The target was the cysteine-rich VLP from Desulfovibrionaceae.

Target sequence: MSERKRNPQQSIRAHCLWCMGGSSQLVRECLDENCSLFQLRGPNSDEAERVCIRAIRRYCLACTVGDRQAIRACPEKECVLRPYRFGVHPRTIKRRKKRQIEKSHLMLPGM

Starting binder: SPRAEREIENLTVKYKNLIDKTIADKSLSKKEKVREFADIKMSMIDEMVSVIKAAGGESKLIAMFMEAMAMFPEAIKEVNNQ

Predicted complex (target, then binder):
């Protein structure tokens, strides 16, 4: 059965609930003001999608100790933030990958 | 780096012991324990990130760091169930 993917706000809420042991009260009372998701953790957050996606990217940069290549190869396949780890919507990622494939077809493969 | 891996493992044990000590501390309320976890987490991040940066950010070290970070949600869950 396919599952609907979480939008960026839903992903942030799911992550913050996990981070606080499943307690919405503890999410509200979070003390980590330096976390890029801090201002977006609330149950009624209605922030723009782009704001949420950028905050997720900042979080993933901190999580991988600032290593962008490690974000690409992130080993946490079940992380609810993972679809947004590049700071762009997944459909943008698909368009970028399609363009890259088209460029490689115009060049001889190094075999 | 085997040396960096041993350092991260040692730090993981160090901070797991601090977390366990905090969980068991009967003189602290639930909220005080969660506050203490935040301080412990900041200290662990500072030490582990320093080791990882010095070793060049190897993917295994980052994976170990991410596993260690998961200790805190589990600790909070345990305290919340007390």
């Amino acid at each position: 059965m396919s599952e609907r993917k979480r939008n960026p706000q839903q992903s942030i809420r799911a992550h913050c609930l996990w981070c606080m042991g499943g307690s919405s009260q503890l999410v509200r009372e979070c003390l980590d003001e330096n976390c890029s998701l801090f201002q977006l953790r609330g149950p009624n957050s209605d922030e723009a999608e782009r704001v949420c996606i950028r905050a997720i990217r900042r979080y993933c940069l901190a999580c991988t100790v600032g290593d962008r290549q490690a974000i690409r190869a992130c080993p946490e396949k079940e992380c609810v933030l993972r679809p947004y780890r590049f700071g762009v919507h997944p459909r943008t990622i698909k368009r970028r990958k399609k363009r890259q494939i088209e460029k490689s077809h115009l060049m001889l493969p190094g075999m | 780096s085997p040396r960096a891996e041993r350092e991260i493992e040692n730090l993981t044990v160090k901070y797991k012991n601090l977390i366990d000590k905090t969980i068991a501390d009967k003189s602290l309320s639930k909220k005080e324990k969660v506050r203490e976890f935040a301080d412990i987490k900041m200290s662990m991040i500072d030490e582990m990130v320093s080791v990882i940066k010095a070793a060049g950010g190897e993917s295994k070290l980052i994976a170990m760091f991410m596993e260690a970070m998961a200790m805190f949600p589990e600790a909070i869950k345990e305290v919340n169930n007390q």

All structures and binding outcomes here are computed predictions, unsupported by any affinity measurement.

## Mutant 1: K31R

The starting binder served as the first baseline. Its Lys31, on helix 2, formed a salt bridge with target Glu29. K31R was predicted to be tolerated, without a clear gain, and was not kept. Arginine made the same bridge, suggesting that either positive side chain could serve.

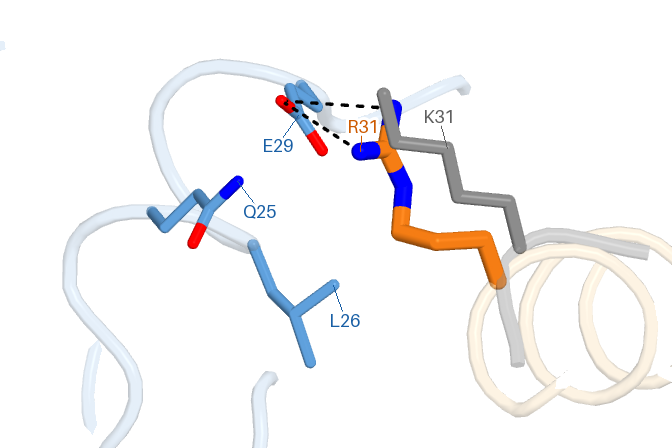
K31R beside target Gln25, Leu26 and Glu29, with the old side chain gray, the new one orange and target residues blue. The close-ups each come from a single predicted structure, whose polar contacts are dashed; only those that persist from model to model count as bonds in the text.

## Mutant 2: V34Y+R35F+P73F

Aromatic rings replaced binder Val34, which touched target Leu26; Arg35, which touched target Leu31; and Pro73, which rested against target Trp18 and Cys19. The modelled interface deteriorated sharply. The binder could not be placed reliably, perhaps because the rings needed too much room.

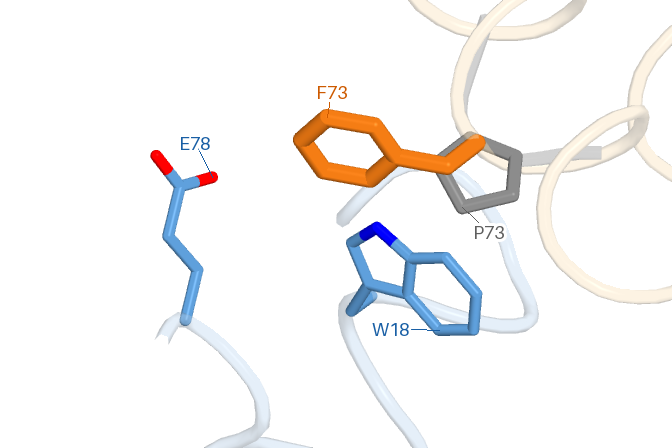
P73F with target Trp18 and Glu78, the old binder overlaid on the new pose.

## Mutant 3: A70Y

Binder Ala70, on helix 3, only grazed target Trp18. Swapping it for tyrosine left predicted binding about level, and the baseline stood. Tyr70 lay against target Trp18 and Glu76 and hydrogen-bonded to the latter, while binder Ile62 gained contact with target Val65. Why these additions brought no benefit was unclear.

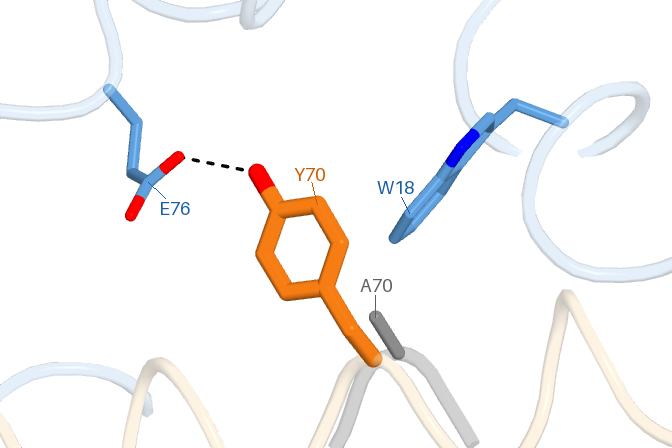
A70Y beside target Trp18 and Glu76.

## Mutant 4: A63K+A70Y+K77H

A70Y returned with swaps at binder Ala63, which brushed target Pro75, and Lys77, which leaned on target Gly21. The mutant underperformed in silico and gave no dependable binding geometry. Since A70Y alone had been neutral, the other swaps were the likelier cause, singly or in combination.

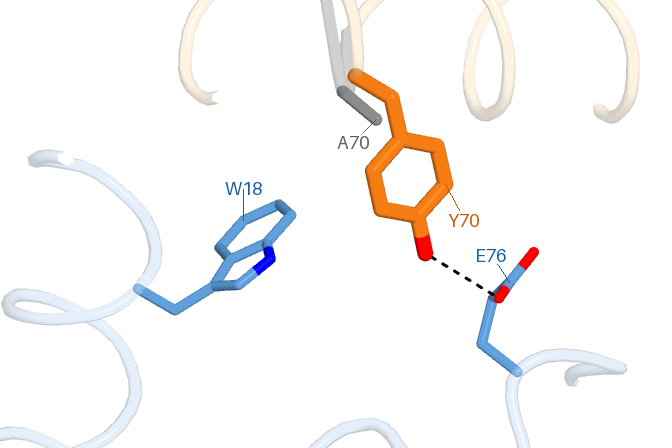
The A70Y swap of this mutant, with target Trp18 and Glu76.

## Mutant 5: K53F+F65E

Binder Lys53 and Phe65, on neighboring helices, both contacted target Val65. Replacing them was predicted to weaken binding greatly, and no trustworthy complex emerged. Burying a charged glutamate beside a nonpolar valine was a plausible cost, although neither swap was tested alone.

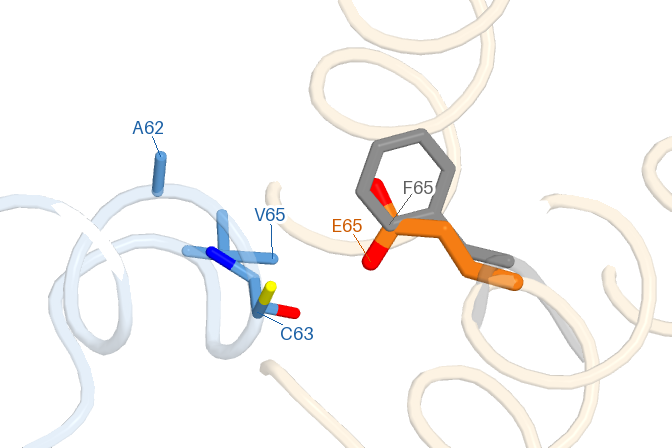
F65E near target Ala62, Cys63 and Val65.

## Mutant 6: P73F

This swap changed only binder Pro73, the helix 3 residue against target Trp18 and Cys19. The result was a far poorer predicted binder with no well-defined placement. Proline's compact ring probably fitted where phenylalanine could not, or its effect on helix shape mattered. This swap alone could have accounted for mutant 2.

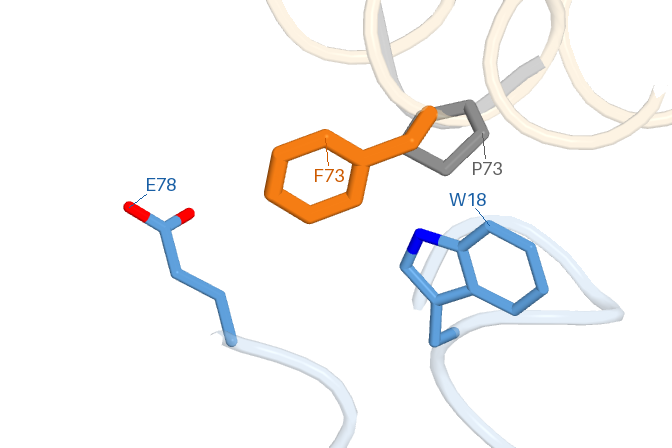
P73F with target Trp18 and Glu78, after superposing the old binder on the new pose.

## Mutant 7: I52M+I62A+P73A

Binder Ile52 touched target Val65, and binder Ile62 sat among target Thr64, Asp67 and Ala70. Changing both along with Pro73 was predicted to be severely damaging. The new contacts were uncertain, but the two alanines may have removed too much packing surface.

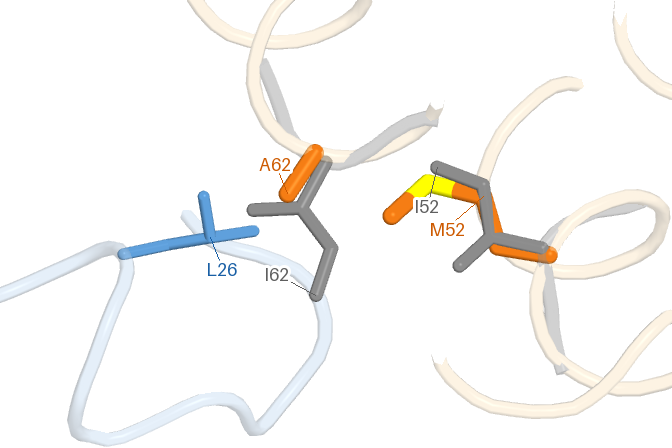
I62A and I52M with target Leu26, the old binder laid over the new pose.

## Mutant 8: R35K+P73H

Lysine replaced binder Arg35, next to target Leu31, and histidine replaced Pro73, next to target Trp18 and Cys19. The mutant underperformed heavily in silico, with no reliable orientation on the target. R35K conserved the charge, so suspicion fell mainly on losing the proline.

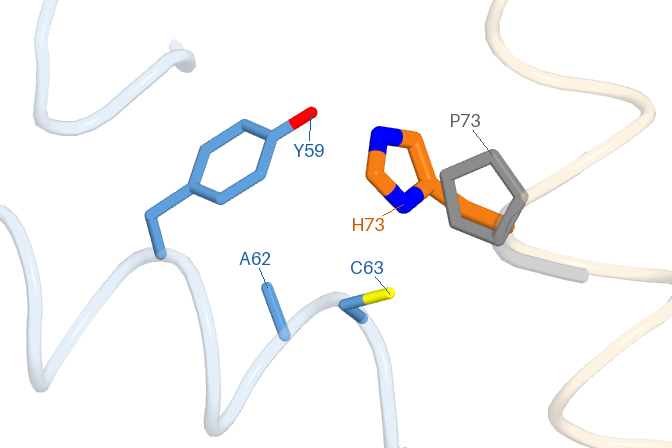
P73H with target Tyr59, Ala62 and Cys63, the old binder aligned to the new pose.

## Mutant 9: I62V+F65L+A70E

These swaps trimmed binder Ile62 and Phe65, which covered the area around target Thr64 and Val65, and put an acid at binder position 70, near target Trp18. The modelled interface deteriorated greatly, leaving its contacts in doubt. Looser packing or repulsion from target Glu76 could have contributed.

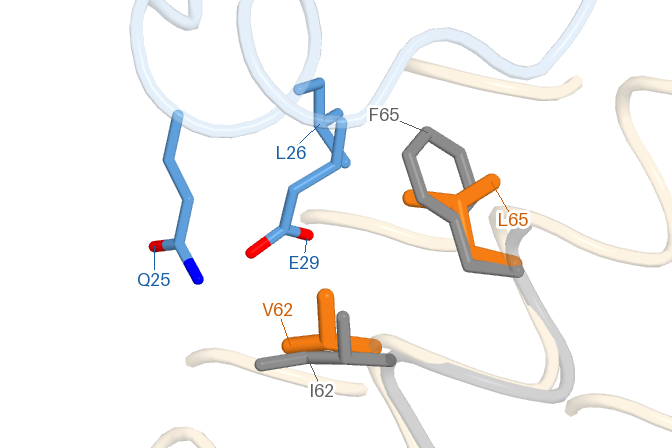
I62V and F65L with target Gln25, Leu26 and Glu29, the old binder overlaid on the new pose.

## Mutant 10: V34F+K77H

Binder Val34 met target Leu26, and Lys77 met target Gly21. Putting rings at both positions was predicted to weaken binding drastically, and no convincing arrangement resulted. K77H and an aromatic at position 34 had each appeared in a poorer mutant before, but never alone, so the blame could not be divided.

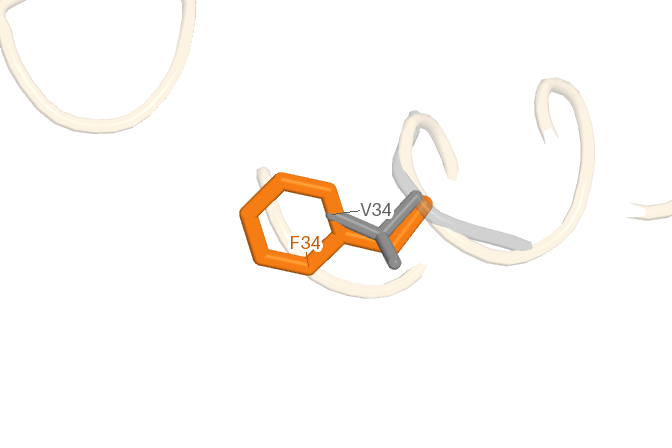
V34F with the old binder superposed on the new pose and no target residue near enough to draw.

## Mutant 11: S59M

The baseline was still the starting binder, whose Ser59, on helix 3, had no consistent contact with the target. With methionine there, the modelled interface improved greatly, and this mutant became the baseline. Met59 reached target Ala70. Its long, flexible, nonpolar side chain probably covered surface that serine had left exposed.

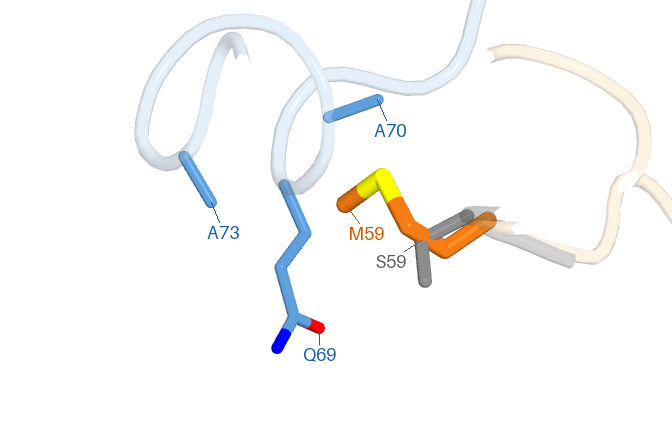
S59M beside target Gln69, Ala70 and Ala73.

## Mutant 12: K31R+A38H

K31R, at the salt bridge to target Glu29, was paired with a swap at binder Ala38, which had no regular partner on the target. The pair was predicted to be advantageous, and both were carried forward. Arg31 kept the bridge, while His38 settled against target Leu31 and Asp32. Because K31R had been neutral earlier, the histidine's contact with this loop likely supplied the gain.

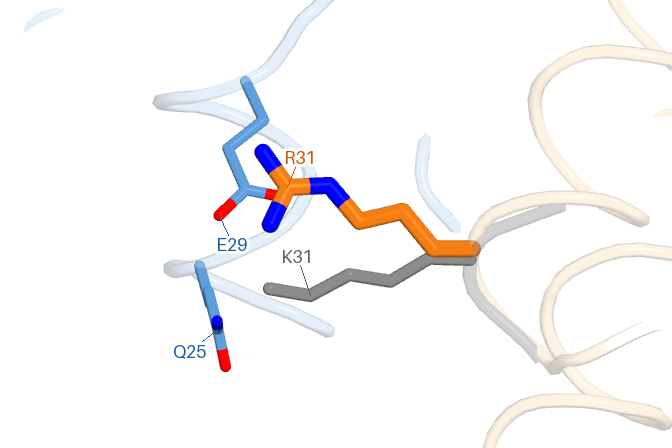
K31R with target Gln25 and Glu29.

## Mutant 13: A63F+A70K+N80L

In this baseline, binder Ala63 and Ala70 lacked persistent target contacts, and Asn80 only skimmed target Ser23 and Leu26. The triple mutant outperformed the baseline in silico and replaced it.

Phe63 covered target Ala70, Ala73 and Pro75, Lys70 formed a salt bridge with target Glu76, and Leu80 met target Gly21 and Leu26. Binder Ile62 also picked up target Val65. In exchange, binder Met66 lost target Pro75 and Glu76, and binder Glu67 came near the like-charged Glu76. The added packing and charge pairing apparently outweighed these costs, though no single swap could be credited.

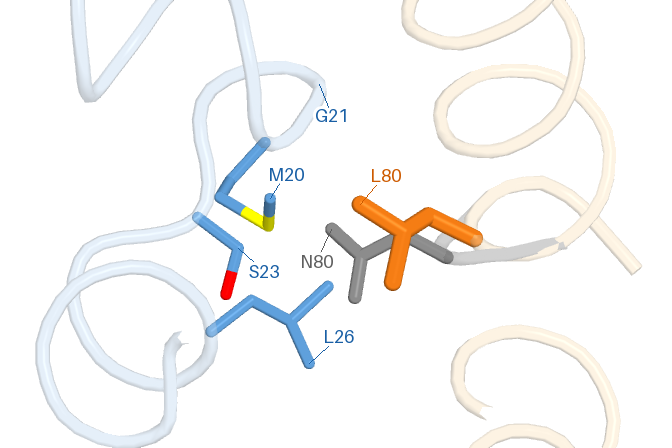
N80L among target Met20, Gly21, Ser23 and Leu26.

## Mutant 14: R35E

This swap reversed the charge of binder Arg35, which lay against target Leu31. Predicted binding hardly changed, so arginine stayed. Glu35 touched the same leucine, suggesting that the contact relied on the side chain's carbon atoms more than its charge.

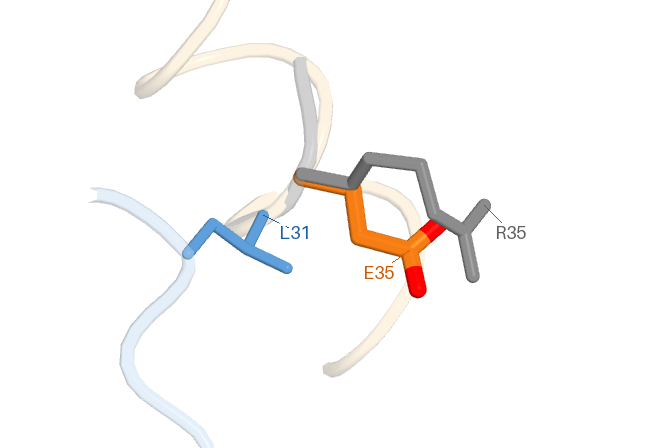
R35E beside target Leu31.

## Mutant 15: K70R

Arginine replaced binder Lys70, the salt-bridge partner of target Glu76. The mutant roughly matched the baseline in silico and was not adopted. The bridge persisted, so the two basic residues again seemed interchangeable.

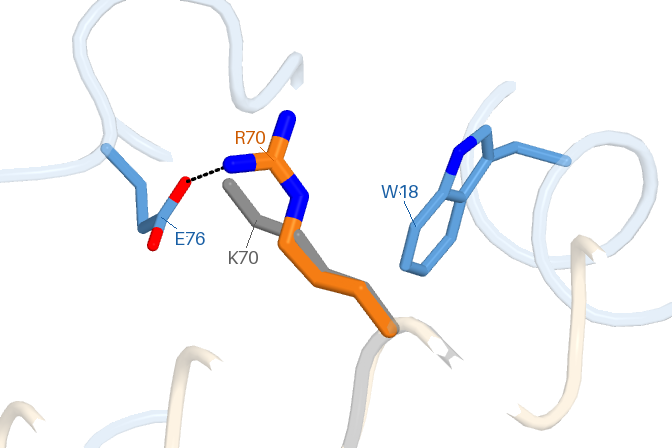
K70R near target Trp18 and Glu76.

## Mutant 16: R35F+V49Y

Binder Arg35 and Val49 contacted target Leu31 and Val65, respectively. Aromatic replacements were predicted to be tolerated but did not displace the baseline. Both contacts survived, and Tyr49 hydrogen-bonded to the backbone of target Ala62, while binder Leu80 lost target Gly21. Small gains and losses may have cancelled.

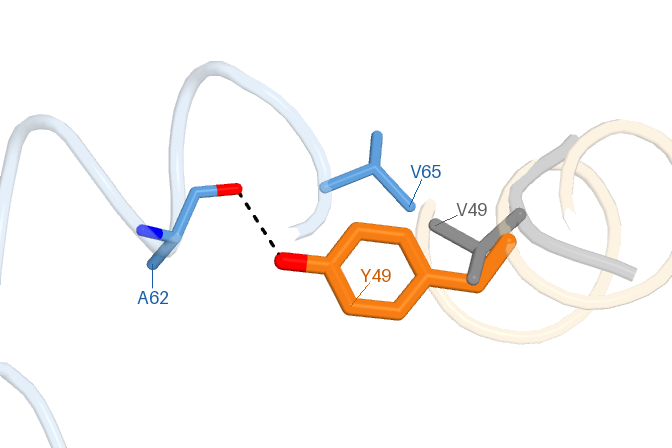
V49Y with target Ala62 and Val65.

## Mutant 17: I62Y+F63Y+M66W

Three binder side chains were enlarged: Ile62, against target Thr64, Val65, Asp67 and Ala70; Phe63, against target Ala70, Ala73 and Pro75; and Met66, against target Cys63. The mutant was a poorer predicted binder and was set aside.

Tyr62 kept its neighbors and added a hydrogen bond to target Asp67, and Trp66 still met target Cys63, but Tyr63 retained only target Pro75. Binder Met59 traded target Gln69 for Ala73, and binder Leu80 lost target Gly21. The extra bulk may have disturbed an already close fit.

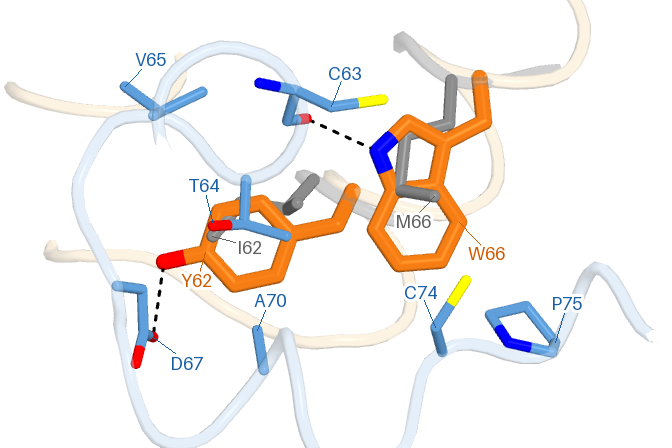
I62Y and M66W with target residues including Cys63, Val65, Asp67, Ala70 and Pro75.

## The final design

The best design overall was mutant 13, carrying K31R+A38H+S59M+A63F+A70K+N80L. It was a far better predicted binder than the start, and its interface was modelled with confidence.

Final binder: SPRAEREIENLTVKYKNLIDKTIADKSLSKREKVREFHDIKMSMIDEMVSVIKAAGGEMKLIFMFMEAMKMFPEAIKEVLNQ

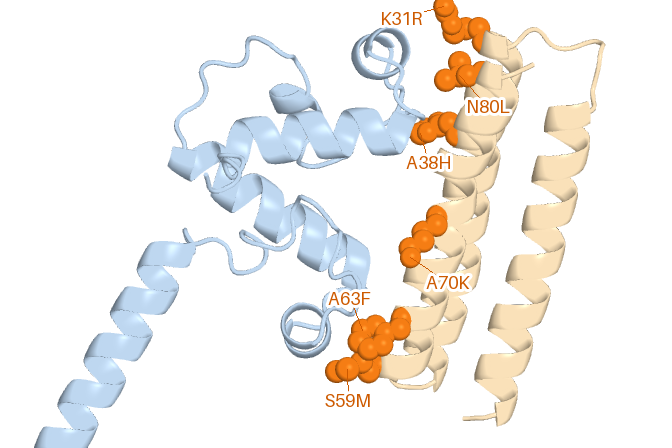
The final complex, with the target pale blue, the binder pale orange and side chains that differ from the start as orange spheres.

## What the predictions favored

The predictions favored a largely nonpolar interface on binder helices 2 and 3. Val49, Ile52, Lys53, Ile62 and Phe65 gathered around target Val65, with Met66 on target Cys63. Binder Pro73, Ile76 and Lys77 covered the target stretch from Trp18 to Gly21, and binder Val34 met target Leu26.

Predicted gains came from extending this surface at positions that had made little contact. Methionine at binder position 59 had the clearest support, followed by histidine at 38 and the combination of Phe63, Lys70 and Leu80. Either lysine or arginine suited binder positions 31 and 70, opposite target Glu29 and Glu76. Binder position 35 accepted varied chemistry, and 49 accommodated tyrosine.

The predictions argued against replacing binder Pro73: every mutant lacking it fared far worse, although only phenylalanine was tried alone. With less certainty, because the swaps came in groups, they also disfavored aromatics at binder position 34, histidine at 77, smaller residues at 62 and 65, an acid at 65, and added bulk across 62, 63 and 66.